# Minibinder mutations against an Aquirufa protein

The target is the mannosyl-glycoprotein endo-beta-N-acetylglucosamidase-like domain-containing protein from Aquirufa.

Target sequence: MKPIFFFIVLFFQLSAQAFQGTQEKIQRYKPFIDSLSQVYGIPSKLIVGVGICESGFGQSKQSIKQHNYFGLRGKYSRKKKSSFKHYARPEDSMVDFCEVLASKKYYIMLKGNPDAMKWTRAMAKAHYAANAKRWIRLMKKSFTLIN

Starting binder: NPLTKAQPRGKGESEKMAAKAQKFARRRRKKLKKELKKAGGKRRRELERAIASVERGLANLALLLEVNREDRRAA

This is the structural model for those sequences.
């Protein structure tokens, strides 16, 4: 379950500097994300949108430390006192996110479909977020930040 | 041998993740090519475009992962 607090802070409290940092990170990783999109058949807009919602696309302090742009969780680590996955680099979290989506039942029906909103609604129906309507609204807003 | 890289196996998490994406791409390409053999008309053209897309993504992904790895070592 992703913390709702981060979503609220990211969409209502972004400073001009934080917004600029988000855009710079999106542009830095755009070629890699586009390649993942081609390989997995998952829209680039969806991948970036989830990253914005979960971490401001690498702007949160935790995402910088953990290289975890998508808030993915794994086995609890006593050493790190956290179940958030840690990656060697941000690209690894992008791959892992695509692998997670590729494991879902709705992936079979949606792979290759460029409509990010169809994916968003399917993820909400599959309980990706606790509050489906709120998550869909946040995702729609994140799409307006992607050029 | 200094030219032979002896890498600890426990540090392979990033290599494992890259390999997952490449393996997925190769399996999807294989499935699309299999469907192409049965297809004609509009469906055949759609499959050819999908295969080309996967092939471009696979080639670019391999290159980008190699460059990023080298950049991290140099830093």
């Amino acid at each position: 379950m992703k913390p709702i607090f981060f979503f609220i802070v990211l969409f209502f409290q972004l400073s001009a500097q934080a917004f600029q940092g988000t855009q710079e990170k999106i542009q830095r990783y755009k070629p890699f994300i586009d390649s993942l999109s081609q390989v997995y058949g998952i829209p680039s807009k969806l991948i970036v949108g989830v990253g914005i919602c979960e971490s401001g696309f690498g702007q949160s302090k935790q995402s910088i430390k953990q290289h975890n742009y998508f808030g993915l969780r794994g086995k609890y680590s006593r050493k790190k006192k956290s179940s958030f996955k840690h990656y060697a680099r941000p690209e690894d979290s992008m791959v892992d996110f695509c692998e997670v989506l590729a494991s879902k039942k709705y992936y079979i029906m949606l792979k290759g479909n460029p409509d990010a909103m169809k994916w968003t609604r399917a993820m909400a129906k599959a309980h990706y977020a606790a509050n489906a309507k709120r998550w869909i609204r946040l995702m729609k807003k994140s799409f307006t930040l992607i050029n | 041998n200094p030219l032979t890289k002896a890498q600890p196996r426990g540090k392979g998490e990033s290599e494992k993740m890259a390999a997952k994406a490449q393996k997925f791409a190769r399996r999807r390409r294989k499935k699309l090519k299999k469907e192409l053999k049965k297809a004609g008309g509009k469906r055949r053209r759609e499959l050819e475009r999908a295969i080309a897309s996967v092939e471009r993504g696979l080639a670019n992904l391999a290159l980008l992962l190699e460059v990023n790895r080298e950049d991290r070592r140099a830093a």

Every structure and change in binding described here is predicted, not measured.

## 1. F24->V + R72->M

If I introduce F24->V + R72->M into the binder, does binding go down? Yes, predicted binding drops sharply.

In the binder's first helix, F24 rests against target Y40, A102 and Y107, while R72 in the second only grazes target R89. The variant has no reliable pose. Valine may be too short to replace the ring, though neither mutation is tested alone.

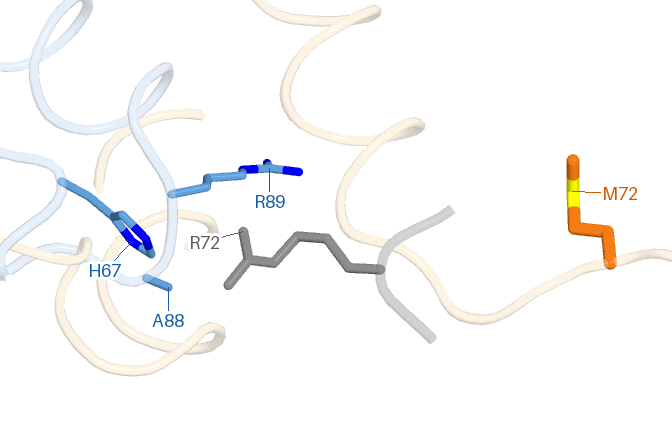
R72->M on the earlier pose near target H67, A88 and R89, with the old side chain gray, the new orange and the target blue. In every panel, a dashed line is a polar contact in that particular model; the text counts only contacts that most of the models share.

## 2. A21->R + F24->I

Does A21->R + F24->I make a better or a worse binder? A much worse one, by prediction.

Binder A21 sits against target Y40 and V95, beside the F24 site. No convincing complex emerges. Arginine may bring unwelcome charge to this hydrophobic patch, and isoleucine lacks the ring's broad face.

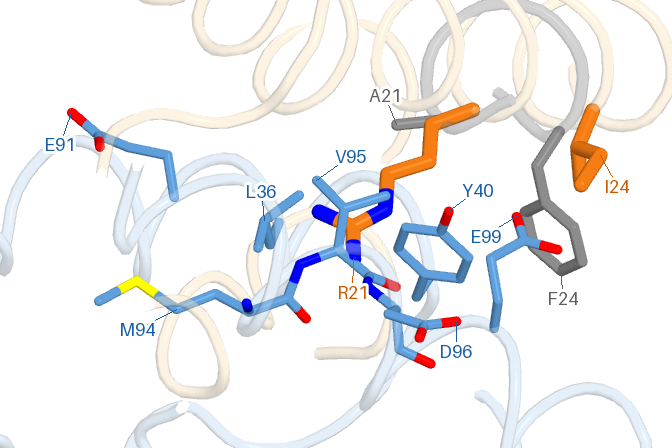
A21->R + F24->I on the earlier pose, near target Y40, V95 and E99.

## 3. A21->Q + L61->M

Does A21->Q + L61->M impair binding? Yes, modelled binding is badly impaired.

From the binder's second helix, L61 covers target F32, S35, L36 and V39. The variant's placement is uncertain, but polar glutamine or flexible methionine could suit this largely nonpolar surface poorly.

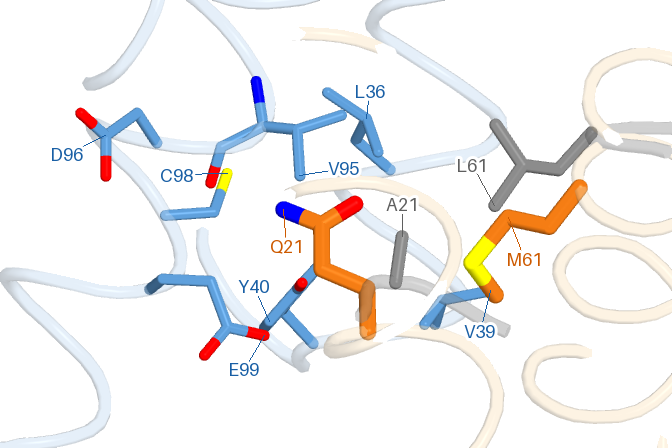
A21->Q + L61->M on the earlier pose, near target L36, V39 and Y40.

## 4. M17->K + S53->Q

Would dropping M17->K + S53->Q mean missing a better binder? No, predicted binding declines steeply.

Binder M17 lies against target D92, V95 and D96, and binder S53 brushes target Q38. Lysine might seem a natural partner for the aspartates, yet no dependable pose forms. The contacts leave this unexplained.

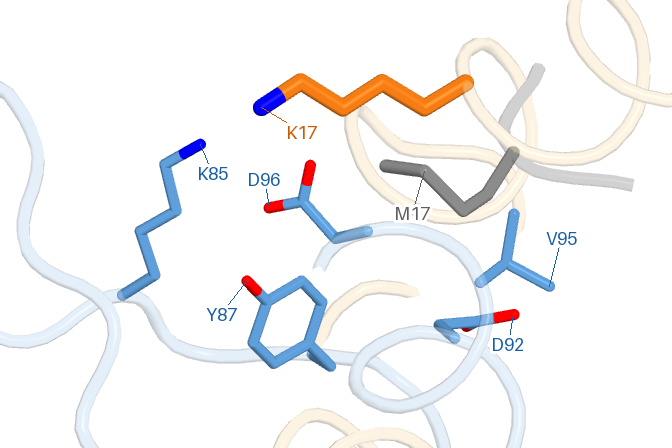
M17->K on the earlier pose, near target D92, V95 and D96.

## 5. M17->A + F24->R

Is M17->A + F24->R affinity-enhancing, affinity-reducing or neutral? Strongly affinity-reducing, as computed.

The binder docks differently, with A17 meeting target E99. Binder R24 keeps target Y40 and forms a salt bridge with E99, but lacks the ring's contacts with A102 and Y107. A charge pair may be a poor substitute for that packing.

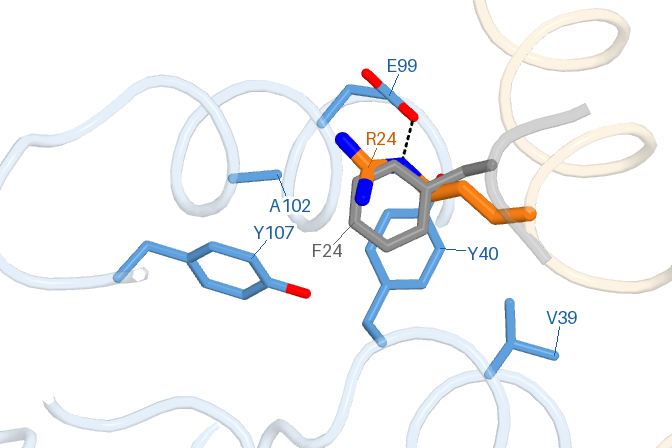
F24->R with target Y40, E99, A102 and Y107.

## 6. S53->A + N68->V

Is S53->A + N68->V likely to gain or lose affinity? Neither; predicted affinity holds, and the start remains the running best.

Binder A53 settles against target Q38, while binder R28 loses its hydrogen bond to that residue's backbone. Binder position 68 skims target R89 either way, suggesting a peripheral role.

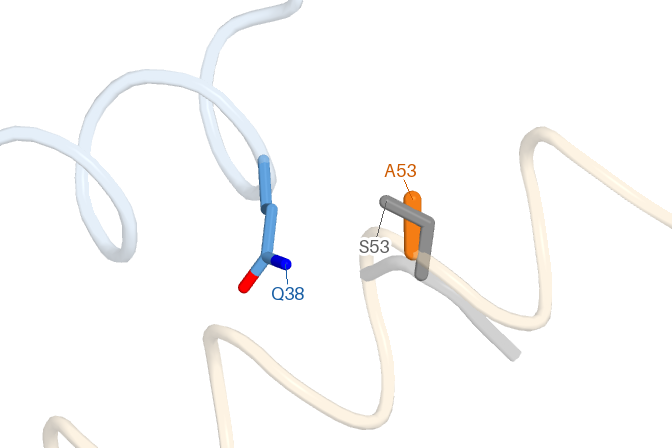
S53->A beside target Q38.

## 7. E13->Y + M17->A

If I introduce E13->Y + M17->A, does binding go down? No, predicted binding rises greatly, and this becomes the running best.

In the binder's loop, E13 hardly reaches target H86 and Y87. The pose now shifts: Y13 lies against target Y29, F32 and E91 and hydrogen-bonds to the backbone of target R28. Binder A17 meets target E91 and D92.

The backbones of binder G12 and S14 gain hydrogen bonds to target R89 and E91, respectively. Binder S14 loses its bond to target D92, and binder A21 loosens from target Y40 and V95. Removing a negative charge and a bulky methionine may let the loop settle near this acidic patch, but the credit cannot be divided.

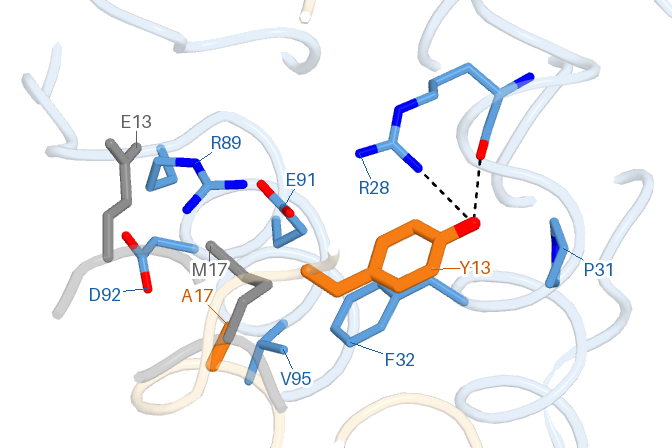
E13->Y + M17->A near target R28, F32, E91 and D92, with the old binder on the new pose.

## 8. Q7->L + K20->R

Does Q7->L + K20->R make a better or a worse binder? Neither; it is predicted to be comparable to the running best.

Binder R20 keeps lysine's contacts with target V95 and E99 and adds salt bridges to D96 and E99. In the loop, L7 only grazes target R28. Exposed salt bridges compete with water, which may limit their value.

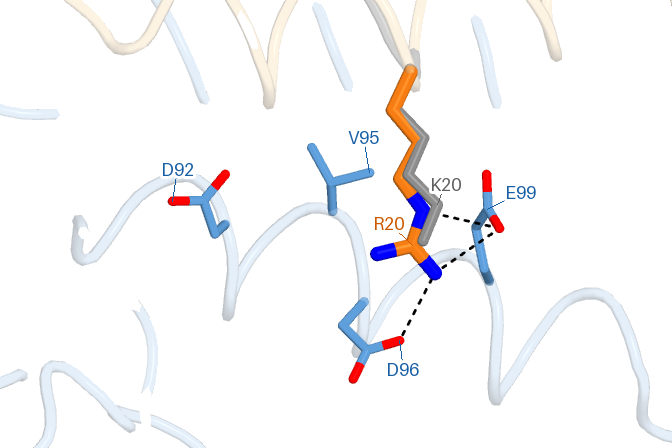
K20->R with target V95, D96 and E99.

## 9. Q7->V + L58->M

Does Q7->V + L58->M impair binding? No, modelled binding is left intact.

Binder Q7 has no steady partner, and V7 just reaches target R28. Binder position 58 brushes target V39 before and after. Both seem too marginal to matter much.

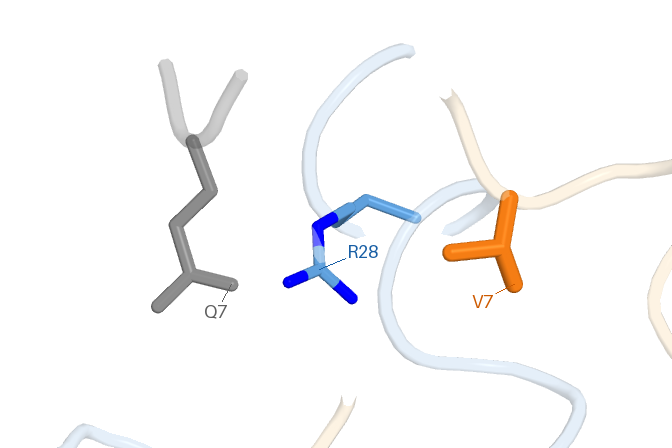
Q7->V near target R28, with the old binder on the new pose.

## 10. Y13->T + K20->R

Would skipping Y13->T + K20->R mean missing a better binder? No, it is expected to bind about the same.

Of tyrosine's partners, T13 keeps only target F32, which binder A17 now also touches. Binder R20 again pairs with target D96 and E99. Either these gains compensate or the tyrosine matters less than its contacts suggest.

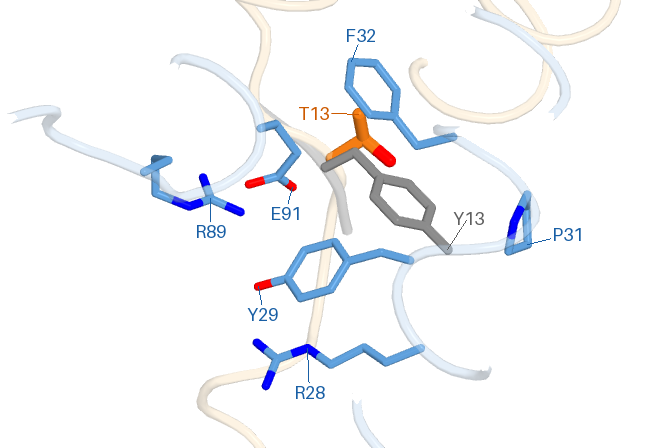
Y13->T with target Y29, F32 and E91.

## 11. A6->Y + K20->H

Would you class A6->Y + K20->H as enhancing, reducing or neutral? Neutral for predicted affinity.

Unlike alanine, Y6 in the binder's loop reaches target Q27 and P31. Binder H20 stays against target V95 and E99, hydrogen-bonding to the latter. The added contacts bring no evident net benefit.

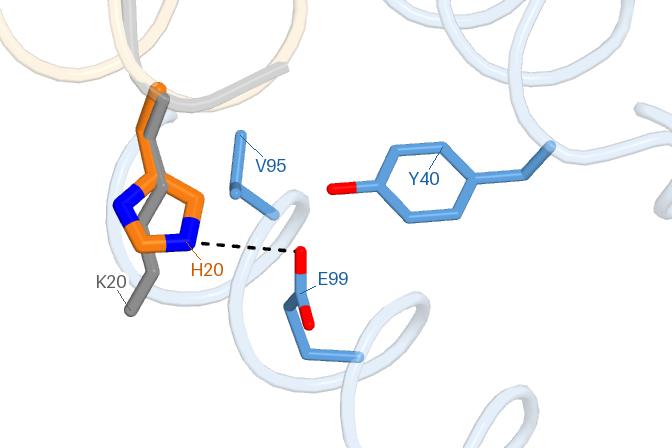
K20->H with target Y40, V95 and E99.

## 12. R28->L + R56->T

Is the binder likely to gain or lose affinity with R28->L + R56->T? It is predicted to lose a great deal.

The binder's R28, in the first helix, hydrogen-bonds to the backbone of target V39, while its R56 merely skims target Q38. The variant cannot be placed reliably. Leucine's side chain cannot make that bond, a plausible cause, although R56->T may contribute.

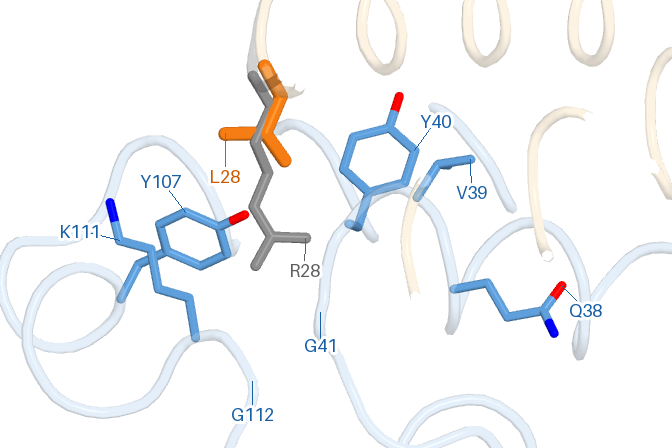
Binder R28->L on the earlier pose, near target Q38, V39 and Y40.

## 13. Q7->W + A21->L

If I introduce Q7->W + A21->L, does binding go down? No, computed binding holds steady.

Where alanine makes only light contact, binder L21 nestles against target F32, S35, L36, V39 and Y40. Binder W7 leans on target R28. However, binder K20 and L61 lose their packing against target E99 and S35, respectively, perhaps cancelling the gains.

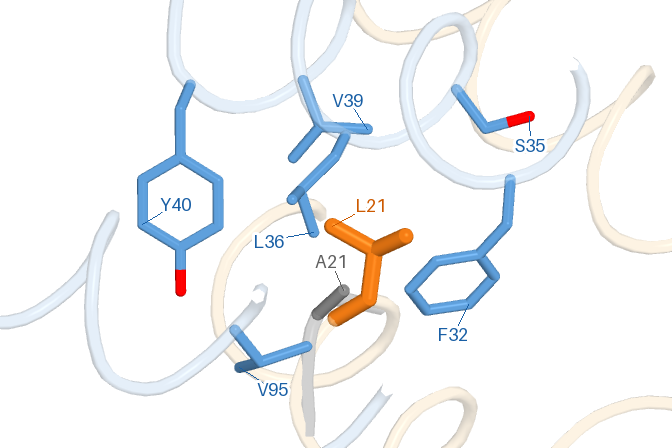
A21->L with target F32, L36, V39 and Y40.

## 14. K20->I + G57->N

Does K20->I + G57->N make a better or a worse binder? A far worse one, the prediction says.

Binder K20 lies along target V95 and E99, and binder G57 sits near target S35, Q38 and V39. No trustworthy pose results. Isoleucine may lack the polar tip that suits E99, or asparagine may crowd the second helix's approach.

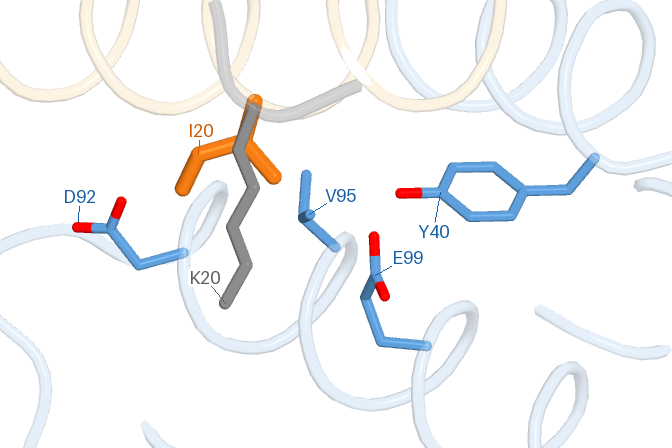
K20->I on the earlier pose, near target V95 and E99.

## 15. G12->R + Y13->T

Does G12->R + Y13->T impair binding? No, predicted binding is preserved.

Binder position 12 bonds to target R89 through its backbone, so arginine can do likewise. Binder T13 and A17 again touch target F32. This second tolerated replacement suggests that tyrosine is not essential.

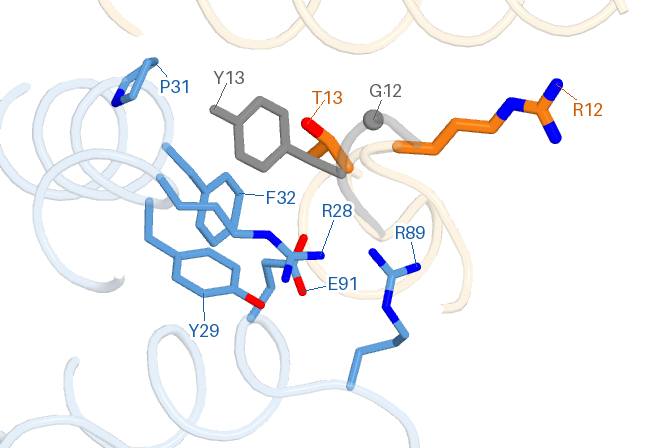
G12->R + Y13->T with target F32, R89 and E91.

## 16. P8->V + L64->F

Would leaving out P8->V + L64->F mean missing a better binder? Yes; it is predicted to bind better and becomes the running best.

In the second helix, F64 keeps leucine's contacts with target P31 and F32 and adds S35, while binder L61 loses target F32. In the loop, P8 grazes target R28, whereas V8 grazes target P31. Binder L3 and Y13 also reach P31, and the backbone of binder K11 bonds to target R28. The larger ring, a loop freed of that proline, or both could be responsible.

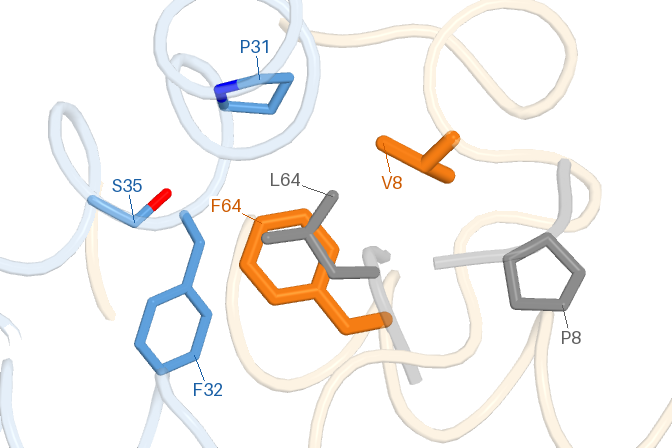
P8->V + L64->F with target P31, F32 and S35.

## What this target wants

Design 16 is the overall best, carrying P8->V + E13->Y + M17->A + L64->F, and is predicted to bind far better than the start.

Final binder: NPLTKAQVRGKGYSEKAAAKAQKFARRRRKKLKKELKKAGGKRRRELERAIASVERGLANLALFLEVNREDRRAA

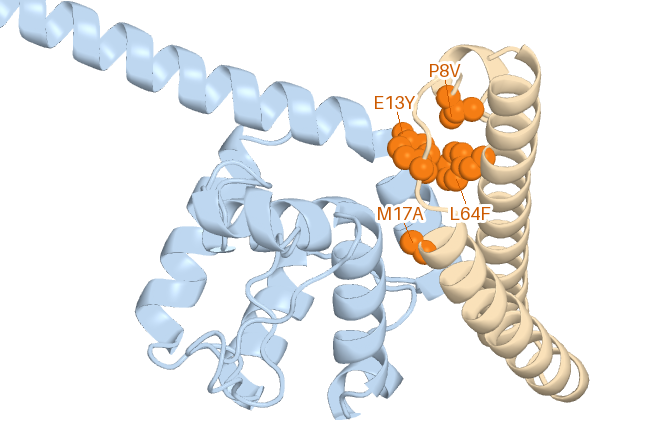
The whole final complex, with the target pale blue, the binder pale orange and side chains that differ from the start as orange spheres.

In the binder's first helix, the predictions favor an aromatic F24 against target Y40, A102 and Y107, and a hydrogen-bond donor, R28, reaching the backbone of target V39. They also favor a small residue at 17, a nonpolar one at 21, and lysine, arginine or histidine at 20, facing target E99.

In the second helix, they favor small residues at 53 and 57 beside target Q38, with hydrophobic L61 and F64 over target P31, F32 and S35. The loop contributes backbone hydrogen bonds, plus tyrosine or threonine at 13 against target F32.

Because the mutations come in pairs, the warnings are tentative: avoid replacing binder F24 or R28, or placing lysine at 17, isoleucine at 20, long polar side chains at 21 or 53, or asparagine at 57.